# Design review: a minibinder against Tropheryma whipplei octanoyltransferase

The starting design is a 79-residue minibinder that lays its strands and adjoining loops against the octanoyltransferase of Tropheryma whipplei. All structures and binding outcomes here are predicted by computation; none is measured.

Target sequence: MYSIRVLAIECIRLAPEYLPFEEGWRMQQELHKKITESQTNKNRQASMIFCEHEPVYTAGARTRSWEMPQNEKVIRVGRGGKITWHGPGQLVGYPILSLGATPDVLRYVRQIEEGLINALQSVGINGFRIAGRSGVWVRNGVSDEKVAAIGVRVQKNVTLHGFALNCSNDLAPFEKIVPCGISDAGVTTISRILKRTITPKEILDSVFNSICSALEYINTCRGNV

Starting binder sequence: MTLYVTRVTLKDGYLVYRGTIVTDDGEEENAVGALSFDDDGKISDVIDFEDEPDDDDVEAAIRESGLYDFDRGELRYVR

A model of the two together, with the target as the first chain:
Amino acid sequence: MYSIRVLAIECIRLAPEYLPFEEGWRMQQELHKKITESQTNKNRQASMIFCEHEPVYTAGARTRSWEMPQNEKVIRVGRGGKITWHGPGQLVGYPILSLGATPDVLRYVRQIEEGLINALQSVGINGFRIAGRSGVWVRNGVSDEKVAAIGVRVQKNVTLHGFALNCSNDLAPFEKIVPCGISDAGVTTISRILKRTITPKEILDSVFNSICSALEYINTCRGNV
Amino acid sequence: MTLYVTRVTLKDGYLVYRGTIVTDDGEEENAVGALSFDDDGKISDVIDFEDEPDDDDVEAAIRESGLYDFDRGELRYVR
Repeated sequence: MYSIRVLAIECIRLAPEYLPFEEGWRMQQELHKKITESQTNKNRQASMIFCEHEPVYTAGARTRSWEMPQNEKVIRVGRGGKITWHGPGQLVGYPILSLGATPDVLRYVRQIEEGLINALQSVGINGFRIAGRSGVWVRNGVSDEKVAAIGVRVQKNVTLHGFALNCSNDLAPFEKIVPCGISDAGVTTISRILKRTITPKEILDSVFNSICSALEYINTCRGNV
Repeated sequence: MTLYVTRVTLKDGYLVYRGTIVTDDGEEENAVGALSFDDDGKISDVIDFEDEPDDDDVEAAIRESGLYDFDRGELRYVR
């Protein structure tokens, strides 16, 4: 029996600088190309970019004109869904890695959620999943609030985009993109839940390690060799 | 570019699809993703979406496959 090396994920940390969204996208594309070209090798590469972005709205293909925020920079992206926001205090993670020849995209998203849930648990927050929704949610009384958003894409079996974990960011930007009738009680931050400031830098290592552990299933699915 | 859906499953409130994208040059690529729908039958969440095909093209390809009954919200039994 022959074993292949365990998938090692390189951590690329861009804090504390705030990254323009377009530069983060360019870095993802460069890694995606490199990993796509090497994904049949025994020494496959995998990377995870961590950053905080300059304030930006990103609009998916289903974003309607009336859902756009007025007088704000909006970048159209190739993901499904609607508009979201990134900015200082939000930990953005871009795992760029191969899922193999038959990607299980839902399992991938659920495993990212598992890693985020485990990282949140390490700071005393009980996050959970909701069927038919991606992301990590927390209960606030009788309502659920999203603390982490996940939006991914798989192209040529290699992942793009990733997750955004609300740590210490302002929530006001989300008010500009929530349709009428949806309260800001639909999103939250780690800092709001704990009633003390938790920055991206403070939780980054826990998030990275927890997601790497949750993604180890990829090694067993692809490590048959 | 045309998407051909060859498999649909239901899991965790998602309609999970698998298929092939055939480019104008005749190259074939794997297509995998997941959609969820709200109570009105509108797409409410999407996992893995490319610029082409977009959400509406994916939904249309699933309809054309005959593997899912959108009116009943269930997989079509094919024997």

Binder Tyr14, Val16 and Ile47 cover a hydrophobic patch formed by Val105, Leu106 and Val109 on a target helix. Binder Asp12, Tyr14, Ser36 and Asp45 hydrogen-bond to the target's Gly132–Ser134 loop, while binder Asp48 runs alongside its Val152–Val154 strand. From the binder's first helix, Asp55 and Asp56 form salt bridges with target Arg62.

Each candidate is built on the parent, the best design so far. All residues discussed with numbers below 60 are the binder's, and all those above are the target's.

## 1. Asn30→Arg and Asp48→Trp

Asn30→Arg with Asp48→Trp is predicted to be severely damaging. In strand 3, Arg30 still bonds to the backbone of target Ala101 but loses Asn157. In the loop, Trp48 gives up backbone pairing with Val152, pairs with Val154 and leans on Arg62. The binder shifts, possibly to accommodate the bulky indole.

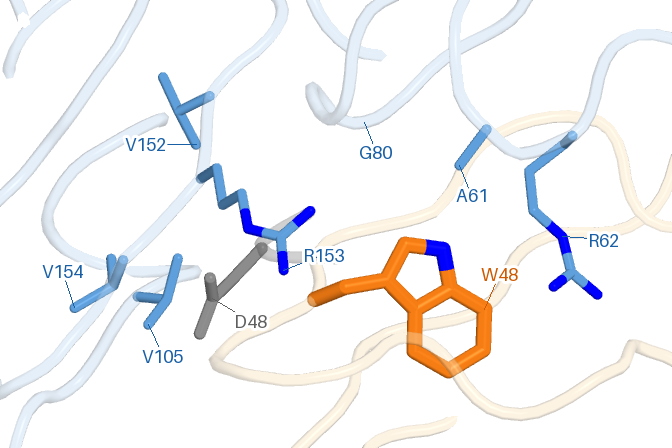
Asp48→Trp near target Arg62, Val152 and Val154, with the old side chain gray, the new one orange and target residues blue. In every panel, a dashed line is a polar contact in that particular model; the text follows the consensus of the predictions, so the two can differ.

## 2. Asp45→Leu and Val46→Tyr

Predicted affinity falls steeply with Asp45→Leu and Val46→Tyr, both in strand 4. Asp45 hydrogen-bonds to target Ser134 in the parent, whereas Val46 has no consistent partner. The candidate cannot be placed reliably, so leucine's inability to supply those bonds is only a plausible cause.

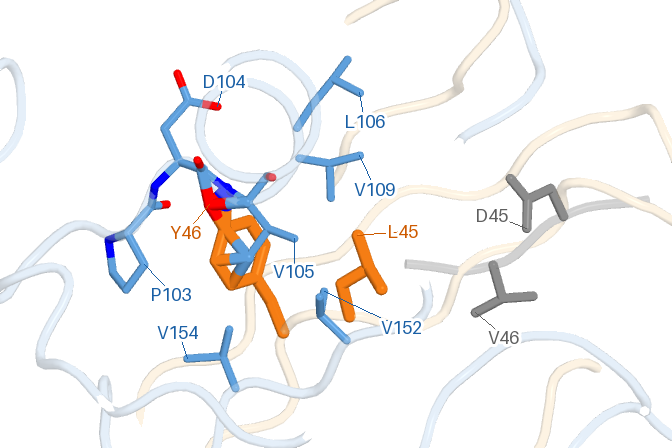
Asp45→Leu and Val46→Tyr, with the old binder laid onto the new pose, near target Val105, Leu106 and Val109.

## 3. Asp12→Tyr and Tyr14→Ile

Combining Asp12→Tyr and Tyr14→Ile sharply lowers predicted affinity, and no dependable pose emerges. The edits remove a loop carboxylate that pairs with target Arg110 and a strand 2 phenol that covers Leu106 while bonding to the Arg133 and Ser134 backbone. Either loss could be responsible.

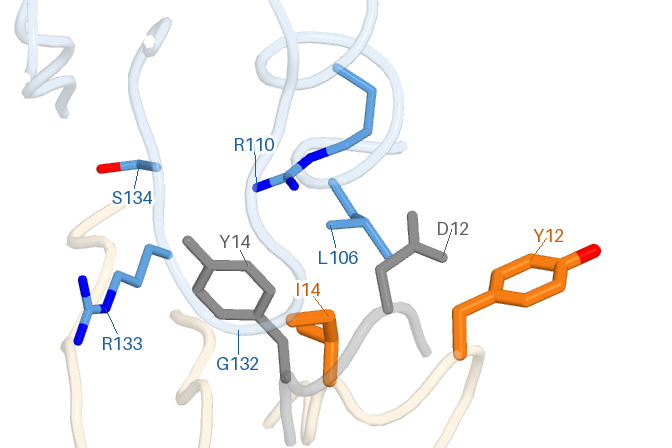
Asp12→Tyr and Tyr14→Ile beside target Leu106, Arg110 and Gly132–Ser134.

## 4. Asp48→Asn and Phe49→Leu

With the loop edits Asp48→Asn and Phe49→Leu, predicted affinity rises greatly. Asn48 loses backbone pairing with target Val152, but keeps the bond to the Val154 backbone and settles against Val105 and Val154. Leu49 rests on Ala61 and Arg62, where phenylalanine only grazed the target. A neutral amide may suit the valines better than a charge, and leucine may fit more closely, though neither effect is isolated. This candidate becomes the parent.

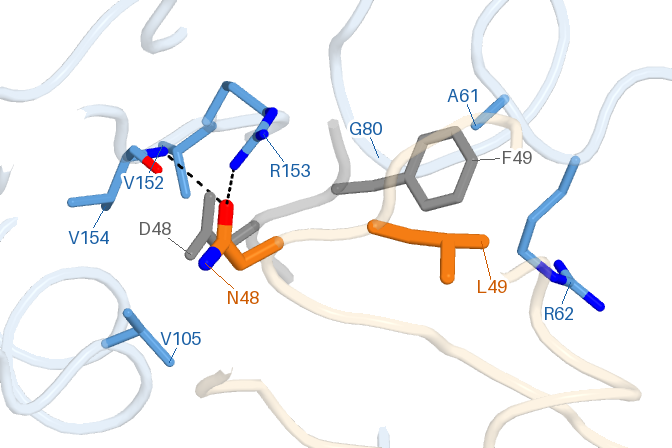
Asp48→Asn and Phe49→Leu among target Ala61, Arg62, Val105 and Val154.

## 5. Gly33→Ile and Leu49→Thr

The pair Gly33→Ile and Leu49→Thr is predicted to be highly damaging, leaving the binder's placement uncertain. Gly33 in strand 3 just brushes target Val105, so isoleucine may lack room. The shorter, polar threonine may also fail to replace leucine against Ala61 and Arg62.

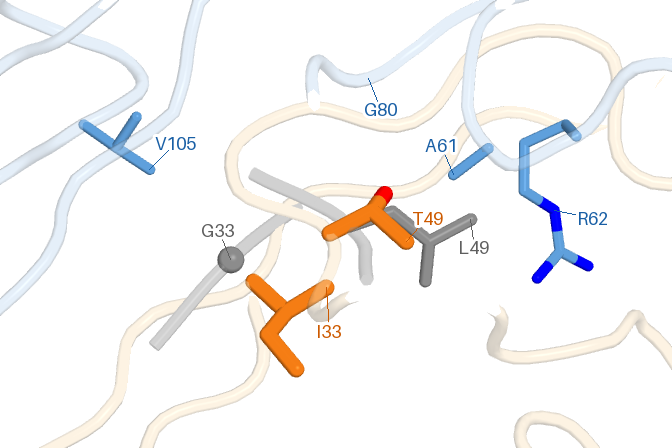
Gly33→Ile and Leu49→Thr with target Ala61, Arg62 and Val105.

## 6. Asp55→Glu

On its own, Asp55→Glu is predicted to be slightly advantageous. In the parent, this helix residue forms salt bridges with target Arg62 and Arg64; glutamate keeps only the bridge and packing with Arg62. Elsewhere, Asn48 gains contact with Arg153. The longer side chain may allow a small adjustment, but the contacts offer no clear explanation. Glu55 is carried forward.

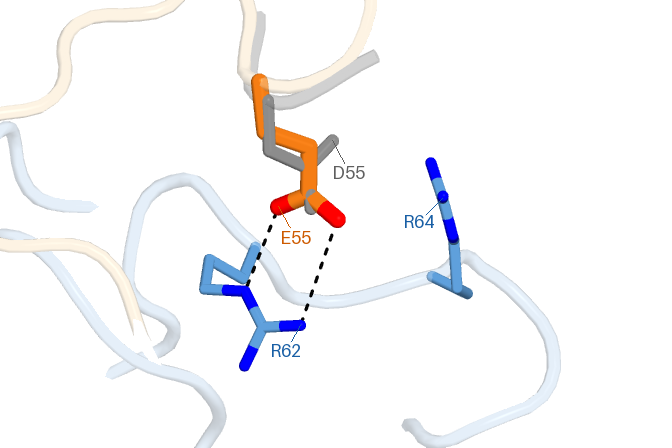
Asp55→Glu beside target Arg62 and Arg64.

## 7. Asp45→Thr and Val46→Trp

Predicted affinity falls when Asp45→Thr accompanies Val46→Trp. Thr45 bonds to the backbone of target Gly132 and touches Arg133, abandoning Ser134. Trp46 lies against Arg62 as valine did, while Glu55 loses its packing there. Both the missing Ser134 bonds and crowding around Arg62 could contribute.

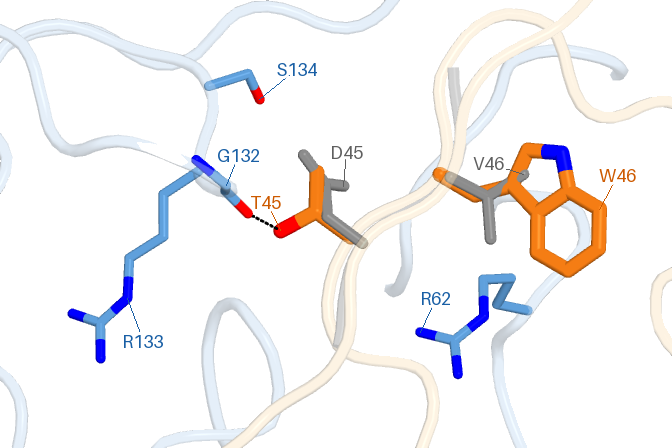
Asp45→Thr and Val46→Trp near target Arg62 and Gly132–Ser134.

## 8. Lys11→Glu and Pro53→Leu

Lys11→Glu and Pro53→Leu bring a slight rise in predicted affinity. In strand 1, position 11 trades contact with target Leu106 for a seemingly unfavorable place near the like-charged Asp104. Loop position 53 has no stable contact before or after. The benefit may be indirect: target Arg153 gains a backbone hydrogen bond with Leu49 and a salt bridge with Asp51, although it loses packing with Glu50. Both edits enter the parent.

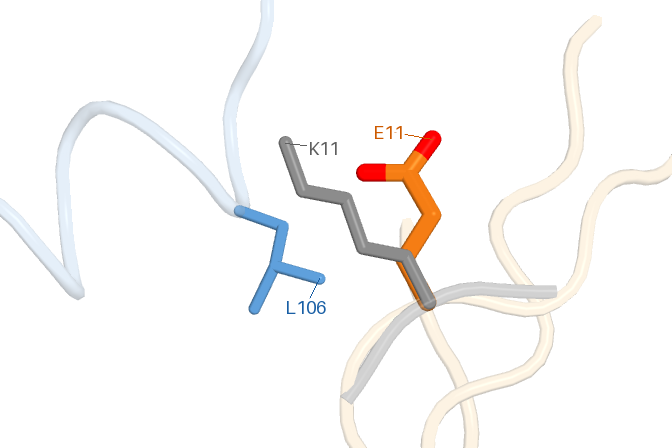
Lys11→Glu beside target Leu106.

## 9. Glu11→Asn and Asp56→Gln

Glu11→Asn with Asp56→Gln is predicted to be tolerated, with essentially no change. Asn11 removes the like-charge pairing and touches target Leu106, while Gln56 replaces a salt bridge to Arg64 with a hydrogen bond. These effects may cancel, and the parent stays.

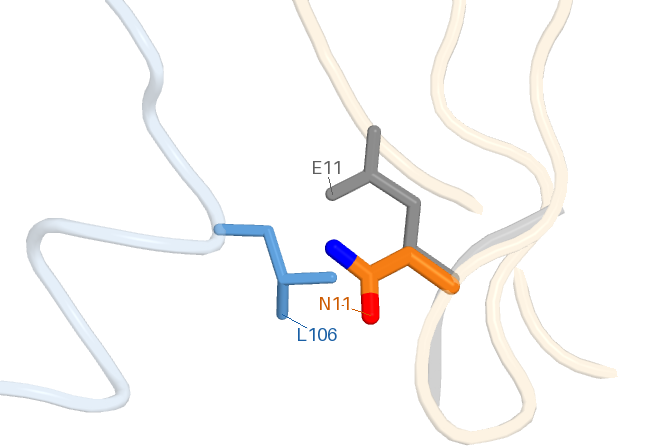
Glu11→Asn beside target Leu106.

## 10. Val46→Arg and Asp56→Ser

After Val46→Arg and Asp56→Ser, predicted affinity falls slightly. Arg46 keeps contact with target Arg62 and adds backbone pairing with Gly81, but brings positive charge close to Arg62 and Lys82. Ser56 loses the Arg64 salt bridge. A poorer charge match probably outweighs the new bonding.

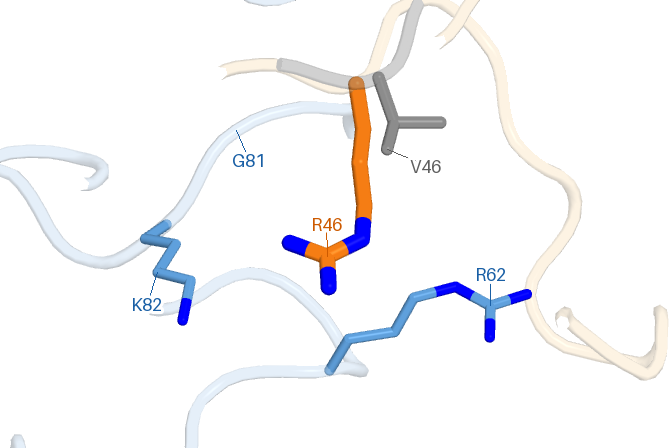
Val46→Arg near target Arg62, Gly81 and Lys82.

## 11. Arg18→Asn and Leu49→Asp

Together, Arg18→Asn and Leu49→Asp are predicted to be damaging. In strand 2, the shorter Asn18 loses the bond to the backbone of target Pro103. Asp49 adds a salt bridge to Arg62 and a bond to the Gly81 backbone, but Ile43 and Ser44 lose their backbone bonds to Arg62. The new carboxylate may draw that arginine from its partners, or be costly to bury.

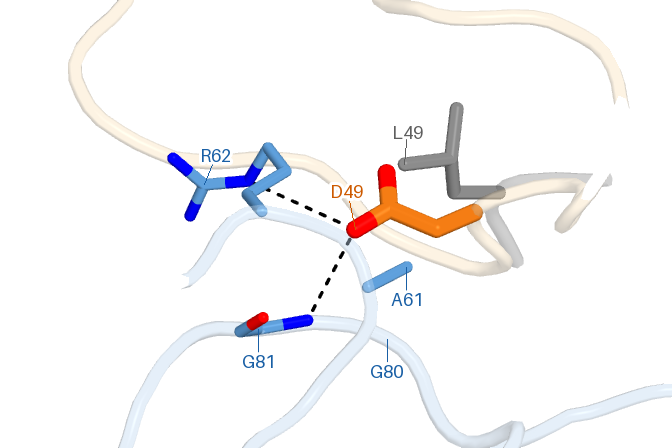
Leu49→Asp among target Ala61, Arg62, Gly80 and Gly81.

## 12. Glu11→Lys and Asp51→Glu

Predicted affinity holds about steady with Glu11→Lys and Asp51→Glu. Lys11 and Ile47 regain contact with target Leu106, while loop residue 51 loses its salt bridge to Arg153. The gain may offset the loss, and neither edit is kept.

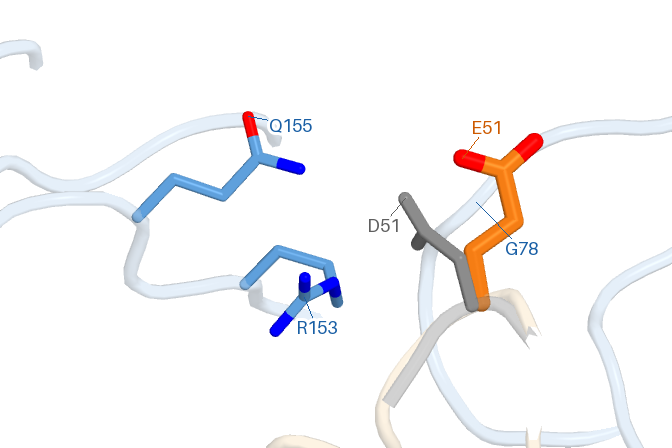
Asp51→Glu near target Gly78, Arg153 and Gln155.

## 13. Arg18→Glu and Glu55→Asp

Arg18→Glu and Glu55→Asp are predicted to be tolerated, without net benefit. Glu18 no longer bonds to target Pro103, and Asp55 bridges to Arg62 but not Arg64, which Glu55 reaches in the current parent. A new salt bridge between Asp45 and Arg62 may compensate. Arg18 appears dispensable here, but the parent is unchanged.

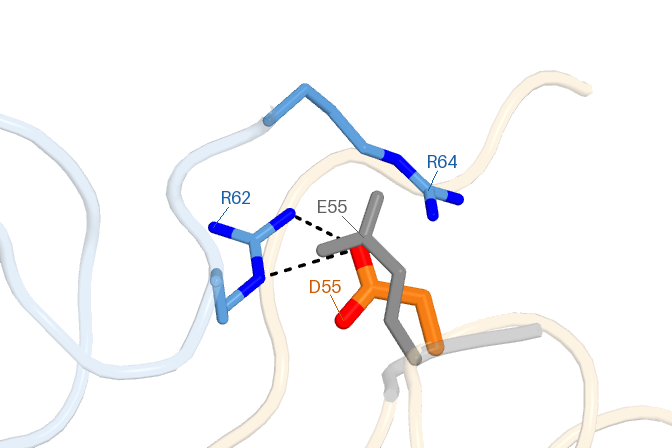
Glu55→Asp beside target Arg62 and Arg64.

## 14. Tyr14→Asp and Asn48→Tyr

Tyr14→Asp plus Asn48→Tyr causes a large fall in predicted affinity, with no trustworthy pose. Aspartate probably cannot span target Leu106 and the Gly132–Ser134 loop as tyrosine does. At position 48, a ring may be too large for the space beside Val105 and Val154, consistent with the tryptophan candidate.

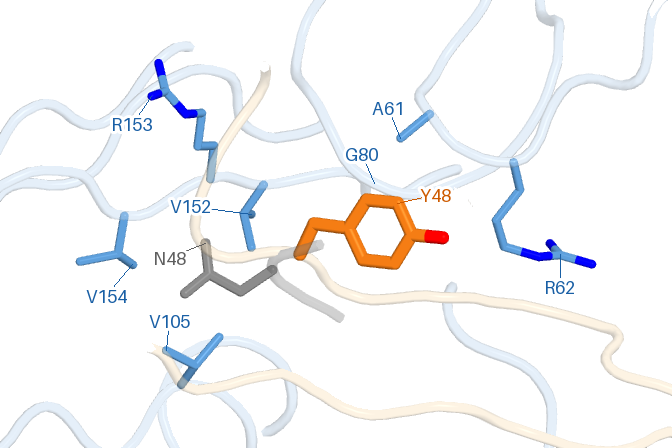
Asn48→Tyr near target Val105 and Val152–Val154.

## 15. Ser36→Tyr and Asp45→Leu

Ser36→Tyr in strand 3 and Asp45→Leu are jointly predicted to be strongly damaging. Their hydrogen bonds to target Gly132 and Ser134 give way to simple packing along that loop. The binder shifts, and Asp12 loses its backbone pairing with Gly132. This loop seems to need polar partners more than hydrophobic cover.

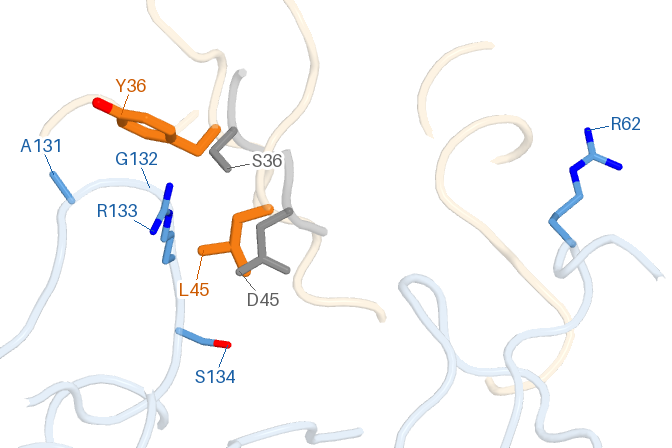
Ser36→Tyr and Asp45→Leu with target Arg62 and Ala131–Ser134.

## The resulting design

Candidate 8 is the best overall, carrying Lys11→Glu, Asp48→Asn, Phe49→Leu, Pro53→Leu and Asp55→Glu. Its predicted binding is far better than that of the starting design, and its interface is modelled with confidence.

Final binder sequence: MTLYVTRVTLEDGYLVYRGTIVTDDGEEENAVGALSFDDDGKISDVINLEDELDEDDVEAAIRESGLYDFDRGELRYVR

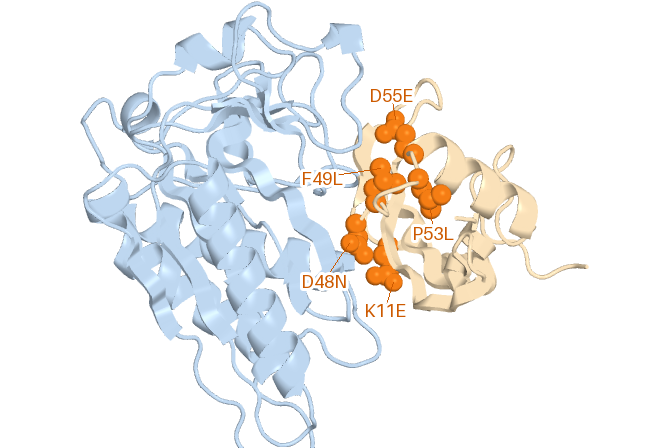
The final complex, with the target pale blue, the binder pale orange and side chains that differ from the start as orange spheres.

## What this target wants

The predictions favor hydrophobic cover for the target's Val105, Leu106 and Val109, supplied by binder Tyr14, Val16, Val32 and Ile47. The target's Gly132–Ser134 loop is best served by hydrogen-bonding partners: Tyr14, a small Ser36, Asp45, and Asp12, which also pairs with Arg110. Every candidate replacing Tyr14 or Asp45 loses predicted affinity, although each carries a second edit.

The largest predicted gain comes from a compact, neutral amide at binder position 48 together with leucine at 49. Acidic side chains at 50, 51, 55 and 56 complement target Arg153, Arg62 and Arg64, while binder positions 11 and 18 appear more forgiving.

The predictions argue against aromatic bulk at binder position 48 and against exchanging the polar contacts at 36 and 45 for packing. More tentatively, they disfavor enlarging Gly33, placing a short polar residue at 49, or adding a ring or positive charge at 46.